Reading a Binding Surface: Substitutions in a Minibinder Against a Sigma-24 Subunit

Target, the RNA polymerase sigma-24 subunit (ECF subfamily) from Bacteroidales: MKIDASVIQRLSQGDREAYTAVFREYYAPLVVYSSRIVKEREIAEDIVQEFFCYLWKQRRQLAEMHSFTTYLYRSIHNRLLNYLRDRRGIPIEDQDMLKEDDFVGRMMEEEVYRELYDAVRRLPARCRDIFILKLDGADNRDIARQLDITEETVRSQLRRGKEILRRKLTAALGLSLFILICQGRFGKWIDSE
Binder, the 63-residue starting minibinder: MTKEEFKKFLKDFIENGWDKATPSQKIQALEGALEYDDDDDEELSDLTFKALKKLLTDYEKRQ

Here is the predicted structure of the unmutated complex.
Amino acid sequence: MKIDASVIQRLSQGDREAYTAVFREYYAPLVVYSSRIVKEREIAEDIVQEFFCYLWKQRRQLAEMHSFTTYLYRSIHNRLLNYLRDRRGIPIEDQDMLKEDDFVGRMMEEEVYRELYDAVRRLPARCRDIFILKLDGADNRDIARQLDITEETVRSQLRRGKEILRRKLTAALGLSLFILICQGRFGKWIDSE
Amino acid sequence: MTKEEFKKFLKDFIENGWDKATPSQKIQALEGALEYDDDDDEELSDLTFKALKKLLTDYEKRQ
């Protein structure tokens, strides 16, 4: 069942059937997403259940919500990050998370692009030079010849750059292939192969 | 999904699917490529860099 603006409006007004519909639509995808981040299913379920309790308590603010799906995933992501930080003993409050809108979701995607762009520009100089040649289509042998270095040096510097990018991608947005698969968007494209 | 299945998907996605894909799909393809990419597979590494180049080019055009 699709969750549209009318269901969200009814939820904001205390309609328990609307709340149940939202829970049934999103609980499993959110648990699966959360499980990949915290790696313990029971903890993921607890975080998602606590989030749904919070959602019910703050339901009146949902009437102003523009993008509900984006809000859900961003809210859960922030709670997962807080959980991982709290293992190190520093709690963080999420008092205003129900006020996120569709524009925030689009800003998160642009932030990921920006962070990747900046990460390439900020690579160490030798790593960056090799990385740019690879991005322009040169193969490793050509790069090694052009820069008068070994192919093994080329491979190790590319590995270093890819590791930096992987870390930045994970940190900037927290998106995973699993969110897109659960939403059916990326998975349908894969299956069409 | 095996690495070889992913490589076939990624190549087709880059060549035929990129212009039809959402930003989220492009980002996720790159994330998958970085996750599957190891030091021993130059073909996958080349595909990873092609995806990255296209994504950075998309960003530059929006500036």

Sigma factors guide RNA polymerase to promoters. The surface considered here is mostly helical and chemically mixed. Target residues Phe131, Leu135, Leu158 and Leu165 offer apolar surface, bordered by the basic residues Lys134, Arg159, Lys162 and Arg166. Further along lie Val112, Tyr113, Leu116 and Tyr117, close to the acidic Glu109 and Glu110. The binder meets this surface mainly with its second and third helices. In the starting model, binder Phe49 sits among Phe131, Lys134, Leu135, Leu158 and Lys162, while binder Asp46 and Lys53 form salt bridges with Lys134 and Asp136. All structures and outcomes below are computed, and no experiment has confirmed them.

Each variant is compared with the parent sequence, meaning the best design so far. The starting minibinder is the first parent.

1. The first variant is I27K/L56V. In the parent sequence, Ile27 on helix 2 lies against target Glu109, Val112 and Tyr113, and Leu56 on helix 3 contacts Leu116 and Tyr117. The variant is expected to be a far weaker binder, so the parent sequence stays. Lys27 keeps only Val112, and Val56 makes just a slight contact with Leu135. The salt bridges of binder Asp46 and Lys53 also disappear. A likely reason is that a charged side chain suits the apolar part of this site poorly, though the shorter Val56 may contribute.

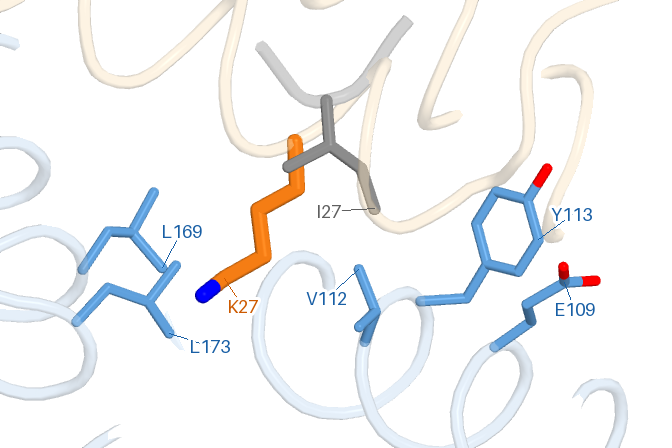
Binder I27K near target Glu109, Val112, Tyr113, Leu169 and Leu173, with the old side chain in gray, the new one in orange and the target residues in blue. The close-ups each come from a single predicted structure, whose polar contacts are dashed; only those that persist from model to model count as bonds in the text.

2. The next variant, P23A/Q28L/L34R, changes three positions on helix 2. Pro23 rests against target Glu109, Gln28 against Leu177, Leu180 and Phe186, and Leu34 against Lys162 and Arg166, with a hydrogen bond from the Leu34 backbone to Arg166. This variant is expected to be a far weaker binder, and the parent sequence is kept. The model gives no reliable placement for the new side chains, so contacts cannot explain the result. One plausible factor is repulsion, since L34R brings a positive charge to a basic patch.

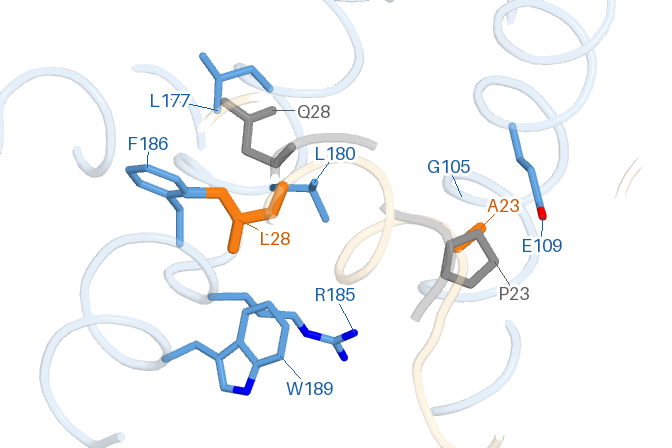
Binder Q28L and P23A near target Gly105, Glu109, Leu177, Leu180, Arg185, Phe186 and Trp189.

3. Variant K26I/K53Y/Y59W follows. Lys26 makes only a glancing contact with target Tyr113. Lys53 contacts Leu135 and forms a salt bridge with Asp136, and Tyr59 lies against Tyr113, Arg114 and Tyr117. Again a far weaker binder is expected, and the parent sequence does not change. No trustworthy pose shows where the new residues go. Tyrosine cannot replace the positive charge that Lys53 offers Asp136, which may be part of the cause, but the three substitutions are not separated.

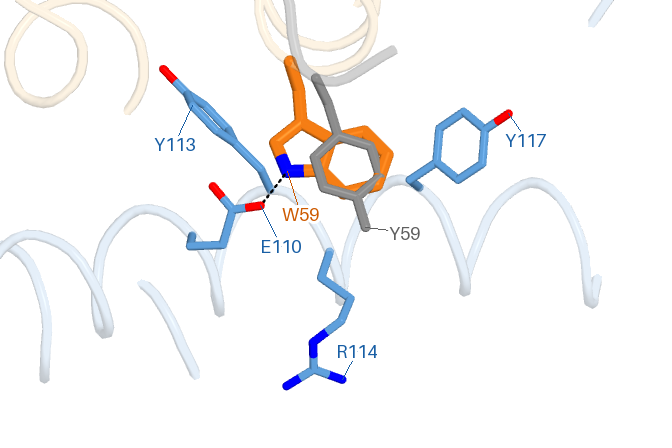
Binder Y59W near target Glu110, Tyr113, Arg114 and Tyr117.

4. In L55D/Q63K, both substitutions lie near the end of the binder. Leu55 on helix 3 packs against target Tyr113, and Gln63 just reaches Glu110. The variant is expected to bind about as strongly as the parent sequence, which is retained. Asp55 still contacts Tyr113 and adds a hydrogen bond to it, while Lys63 only grazes Tyr117. The new hydrogen bond may offset the loss of leucine's apolar surface.

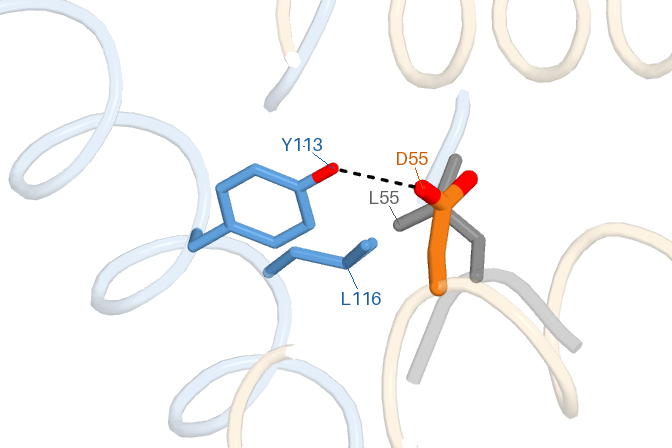
Binder L55D near target Tyr113 and Leu116.

5. Variant F9W/Q28W introduces two tryptophans. Phe9 on helix 1 contacts target Phe186, Trp189 and Ile190, and Gln28 contacts Leu177, Leu180 and Phe186. This variant is expected to be a stronger binder and becomes the new parent sequence. The pose shifts: Trp28 now lies against His77, Leu81 and Leu84, Trp9 has no lasting contact, and binder Phe13 loses Trp189. Trp28's broad aromatic surface may suit the two leucines, but the contacts do not show which substitution matters.

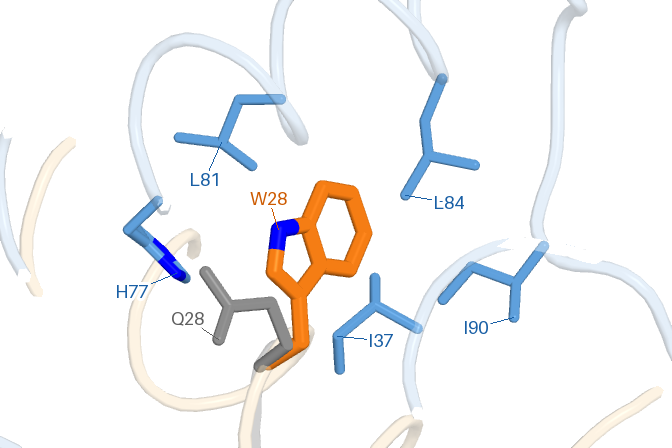
Binder Q28W near target Ile37, His77, Leu81, Leu84 and Ile90, with the old binder laid onto the new pose.

6. Variant L34M/E42Q/L52S is built on that new parent. Leu34 sits against target Lys162, Leu165 and Arg166, Glu42 lightly meets Arg155, and Leu52 fills space beside Phe131, Leu135 and Leu165. The variant is expected to be a far weaker binder, and the parent sequence holds. No dependable pose is available for the new side chains. Serine is small and polar, so L52S probably leaves apolar surface poorly covered, although the other two substitutions could also contribute.

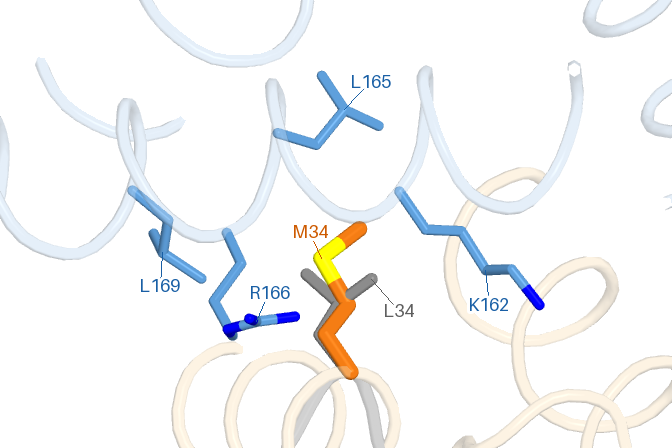
Binder L34M near target Lys162, Leu165, Arg166 and Leu169, with the variant laid onto the earlier design's pose.

7. Variant D39S/D58S removes two acidic side chains. Asp39, in a loop, forms a salt bridge with target Arg159, whereas Asp58 on helix 3 has only a faint contact with Tyr113. Little change in binding is expected, and the parent sequence remains. Ser39 still touches Arg159 and gains a hydrogen bond to Lys162, while Ser58 has no stable contact. The new hydrogen bond may make up for the lost charge pair.

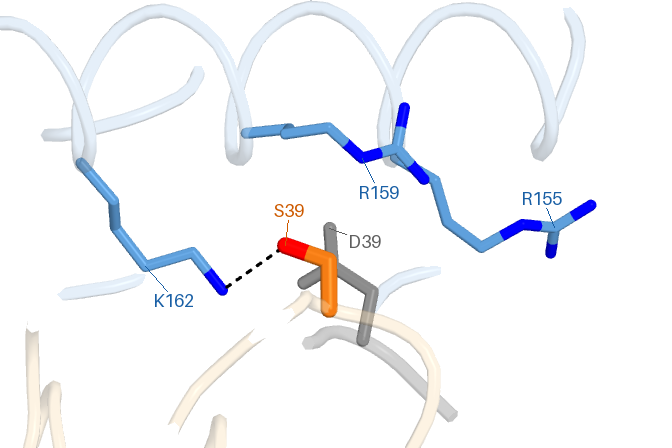
Binder D39S near target Arg155, Arg159 and Lys162.

8. Variant L34Y/E60W adds two aromatic residues. Leu34 contacts target Lys162, Leu165 and Arg166, and Glu60 rests on Tyr117. The variant is expected to be a weaker binder, so the parent sequence carries on. Tyr34 touches Lys162, Arg166 and Leu169, and Trp60 keeps Tyr117. Elsewhere, binder Phe6 reaches Leu81 and Glu35 pairs with Arg74, but Asp37 loses Lys162 and Lys53 loses its salt bridge with Asp136. That lost charge pair may explain part of the drop.

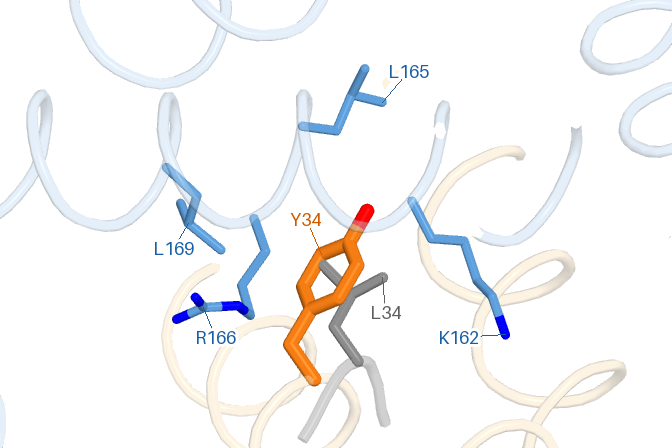
Binder L34Y near target Lys162, Leu165, Arg166 and Leu169.

9. In I27A/F49P, Ile27 starts against target Glu109, Val112, Tyr113 and Leu173, and Phe49 lies among Phe131, Lys134, Leu135, Leu158 and Lys162. The variant is expected to be a far weaker binder and does not replace the parent sequence. The pose moves, leaving Ala27 with Val112 alone and Pro49 with a marginal contact to Leu135. The Ser24 backbone hydrogen bond to Glu109 and the Asp46 salt bridge with Lys134 vanish. New contacts to Arg74 and Ser75, from binder Trp28 and Met1, do not compensate. Both new side chains are smaller, so lost apolar contact is the likely reason.

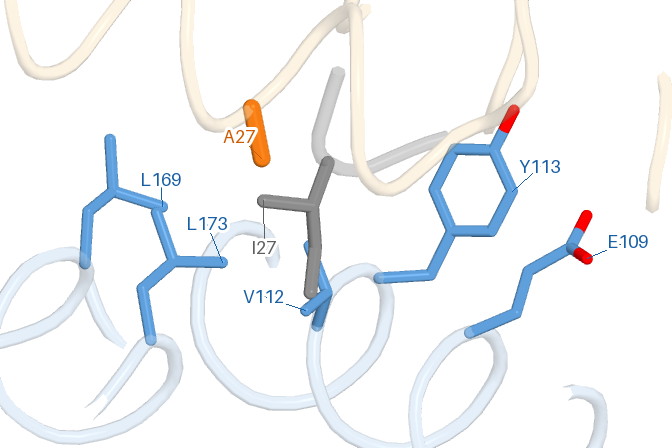
Binder I27A near target Glu109, Val112, Tyr113, Leu169 and Leu173.

10. Variant P23E/E42D alters two positions at the edge of the site. Pro23 lies against target Glu109 and Tyr113, and Glu42 weakly approaches Arg155. The variant is expected to be neither stronger nor weaker to any clear degree, and the parent sequence stays. Glu23 forms a hydrogen bond with Tyr113, and Asp42 forms a salt bridge with Arg155. Binder Thr22 also reaches Lys39, and the Gln25 side chain bonds to the backbone of Ile37. Placing Glu23 near acidic Glu109 may cancel some of these gains.

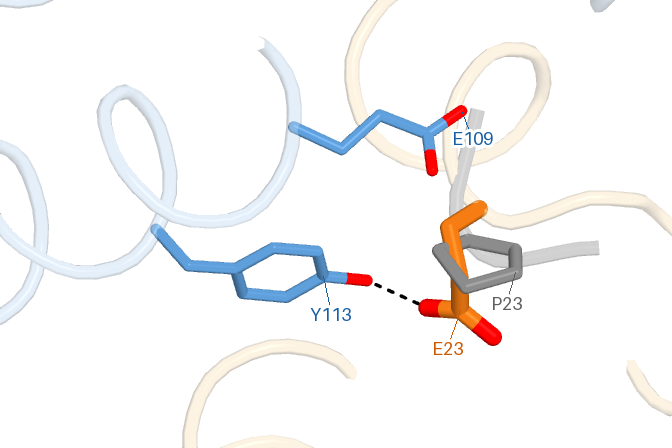
Binder P23E near target Glu109 and Tyr113.

11. Variant Q25F/F49Y works on helices 2 and 3. Gln25 has a slight contact with target Ile37, and Phe49 occupies its place among Phe131, Lys134, Leu135, Leu158 and Lys162. This variant is expected to be a weaker binder, and the parent sequence is kept. Tyr49 retains the same neighbors. As the pose shifts, Phe25 meets Phe186 and Trp189, binder Trp9 and Phe13 both reach Trp189, and Ser24 reaches Leu180. These contacts do not explain the loss; the polar hydroxyl of Tyr49 in a largely apolar pocket is one possible cost.

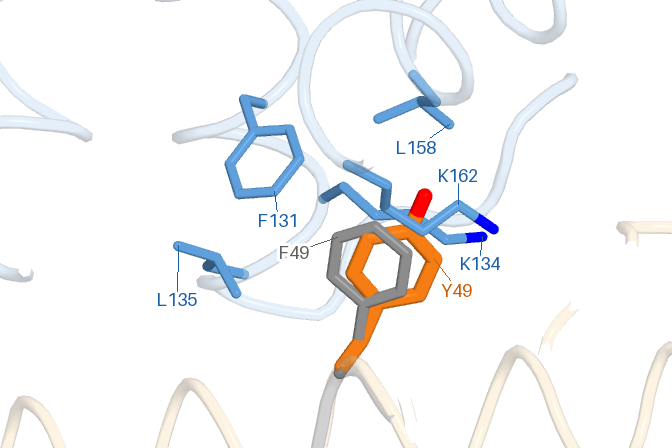
Binder F49Y near target Phe131, Lys134, Leu135, Leu158 and Lys162, with the old binder laid onto the new pose.

12. Variant W28Q/L55I restores the original residue at position 28. Trp28 lies against target His77, Leu81 and Leu84, and Leu55 against Tyr113. Binding is expected to be about equal to that of the parent sequence, which remains in place. The pose shifts, Gln28 finds no steady partner, and Ile55 still contacts Tyr113. Isoleucine and leucine are similar in size and polarity, which may be why position 55 tolerates the exchange. The contacts of Trp28 seem to add little here, though the pairing leaves some doubt.

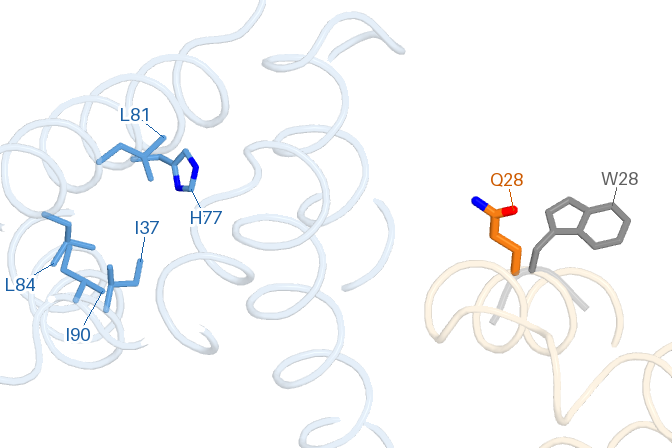
Binder W28Q near target Ile37, His77, Leu81, Leu84 and Ile90.

13. Variant S24M/E31H/D39G makes three substitutions. Ser24 bonds to target Glu109 through both backbone and side chain. Glu31 has a hydrogen bond to His77 and lies against His77, Leu169 and Leu173, and Asp39 forms a salt bridge with Arg159. The variant is expected to be a stronger binder and becomes the parent sequence. Met24 packs against Glu109, His31 keeps both leucines and gains a hydrogen bond to Thr170, and Gly39 has only light contact with Arg159 and Lys162. Histidine's ring may suit the leucines better than a charged glutamate, but no variant isolates its effect.

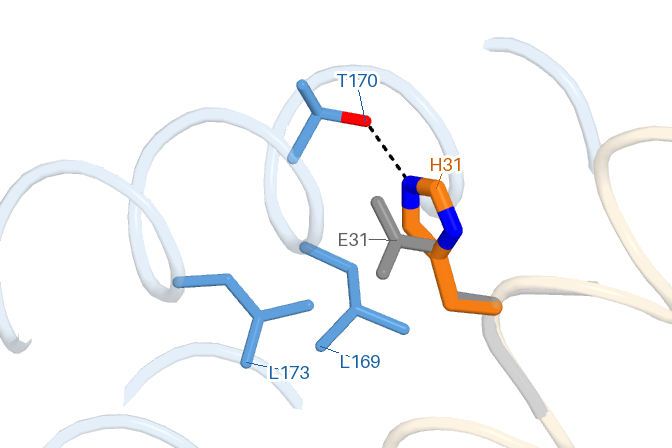
Binder E31H near target Leu169, Thr170 and Leu173, with the old binder laid onto the new pose.

14. Variant I27L/S45E pairs a subtle substitution with a change of charge. Ile27 contacts target Val112 and Leu173, and Ser45 on helix 3 has a hydrogen bond to Lys162. The variant is expected to be a stronger binder, and it takes over as the parent sequence. Leu27 contacts Val112 and Tyr113. Glu45 forms salt bridges with Lys134 and Lys162 and a hydrogen bond to Asn140. With a shift in pose, the Pro23 backbone bonds to Tyr113, Leu55 reaches Leu116, and Glu60 bonds to Tyr117. A negative charge beside two lysines is a likely source of the gain, though I27L may share in it.

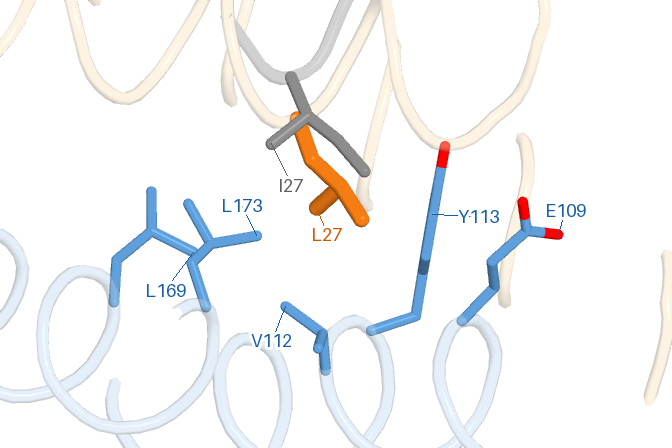
Binder I27L near target Glu109, Val112, Tyr113, Leu169 and Leu173.

15. Variant F49D/L55E places two acids on helix 3. Phe49 contacts target Phe131, Lys134, Leu135, Leu158 and Lys162, and Leu55 contacts Tyr113 and Leu116. The variant is expected to be a far weaker binder, and the parent sequence stands. Asp49 keeps Lys134 and gains a salt bridge with Lys162, while Glu55 forms a hydrogen bond with Tyr113. The pose shifts, and binder Leu30 loses Leu116 while Asp37 loses Lys162. The salt bridge probably cannot repay the apolar contact lost with Phe49.

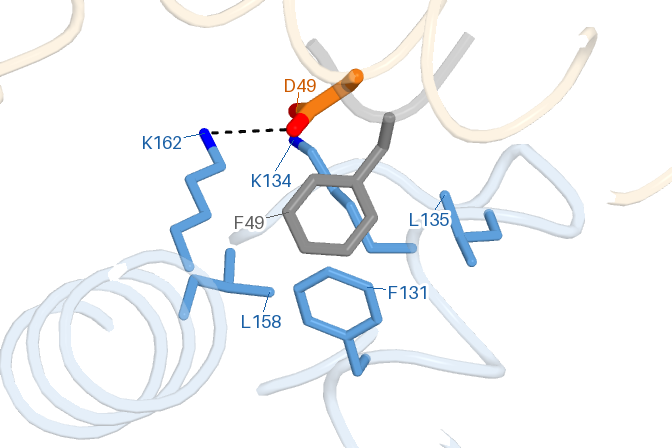
Binder F49D near target Phe131, Lys134, Leu135, Leu158 and Lys162.

The best design overall is therefore the parent sequence from paragraph 14, carrying F9W/S24M/I27L/Q28W/E31H/D39G/S45E. It is expected to be a far stronger binder than the starting minibinder.

Final binder: MTKEEFKKWLKDFIENGWDKATPMQKLWALHGALEYDDGDDEELEDLTFKALKKLLTDYEKRQ

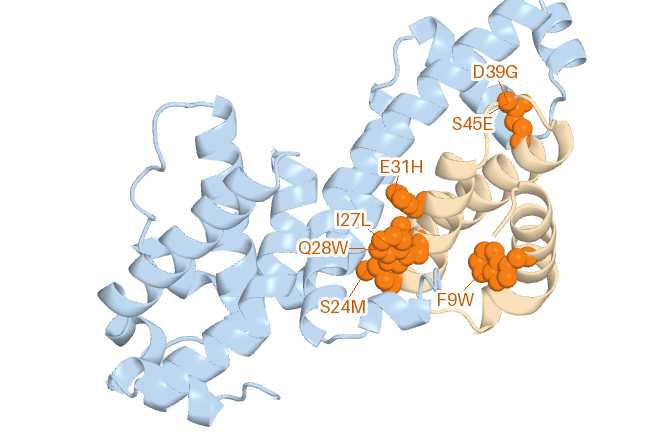
The whole final complex, with the target in pale blue, the binder in pale orange and the side chains that differ from the start as orange spheres.

What this target wants from a binder, as far as the predictions go, is a firm apolar core framed by matching charges. At position 49 they favor phenylalanine among Phe131, Leu135 and Leu158: proline, aspartate and even tyrosine all appear in weaker variants. Leucine is favored at 34, where arginine, methionine and tyrosine fare worse, and at 52 and 56, where serine and valine do. Position 27 appears to need a bulky apolar side chain, not lysine or alanine. Because these substitutions were always made in company, each lesson is a tendency, not a proven rule.

Around that core, the predictions favor acids facing the target's lysines, with Glu45 and Asp46 near Lys134 and Asp37 near Lys162. They also favor bases facing its acids, with Lys53 at Asp136 and Arg62 at Glu110. Tyr59 is best left alone, since its one replacement came in a far weaker variant. Positions 23, 28, 39 and 42 look more forgiving, and 55 accepts aspartate or isoleucine, though glutamate there appears only in a failed pair. The designs to avoid are those that put charge or a small side chain into the apolar core, or add positive charge beside Lys162 and Arg166.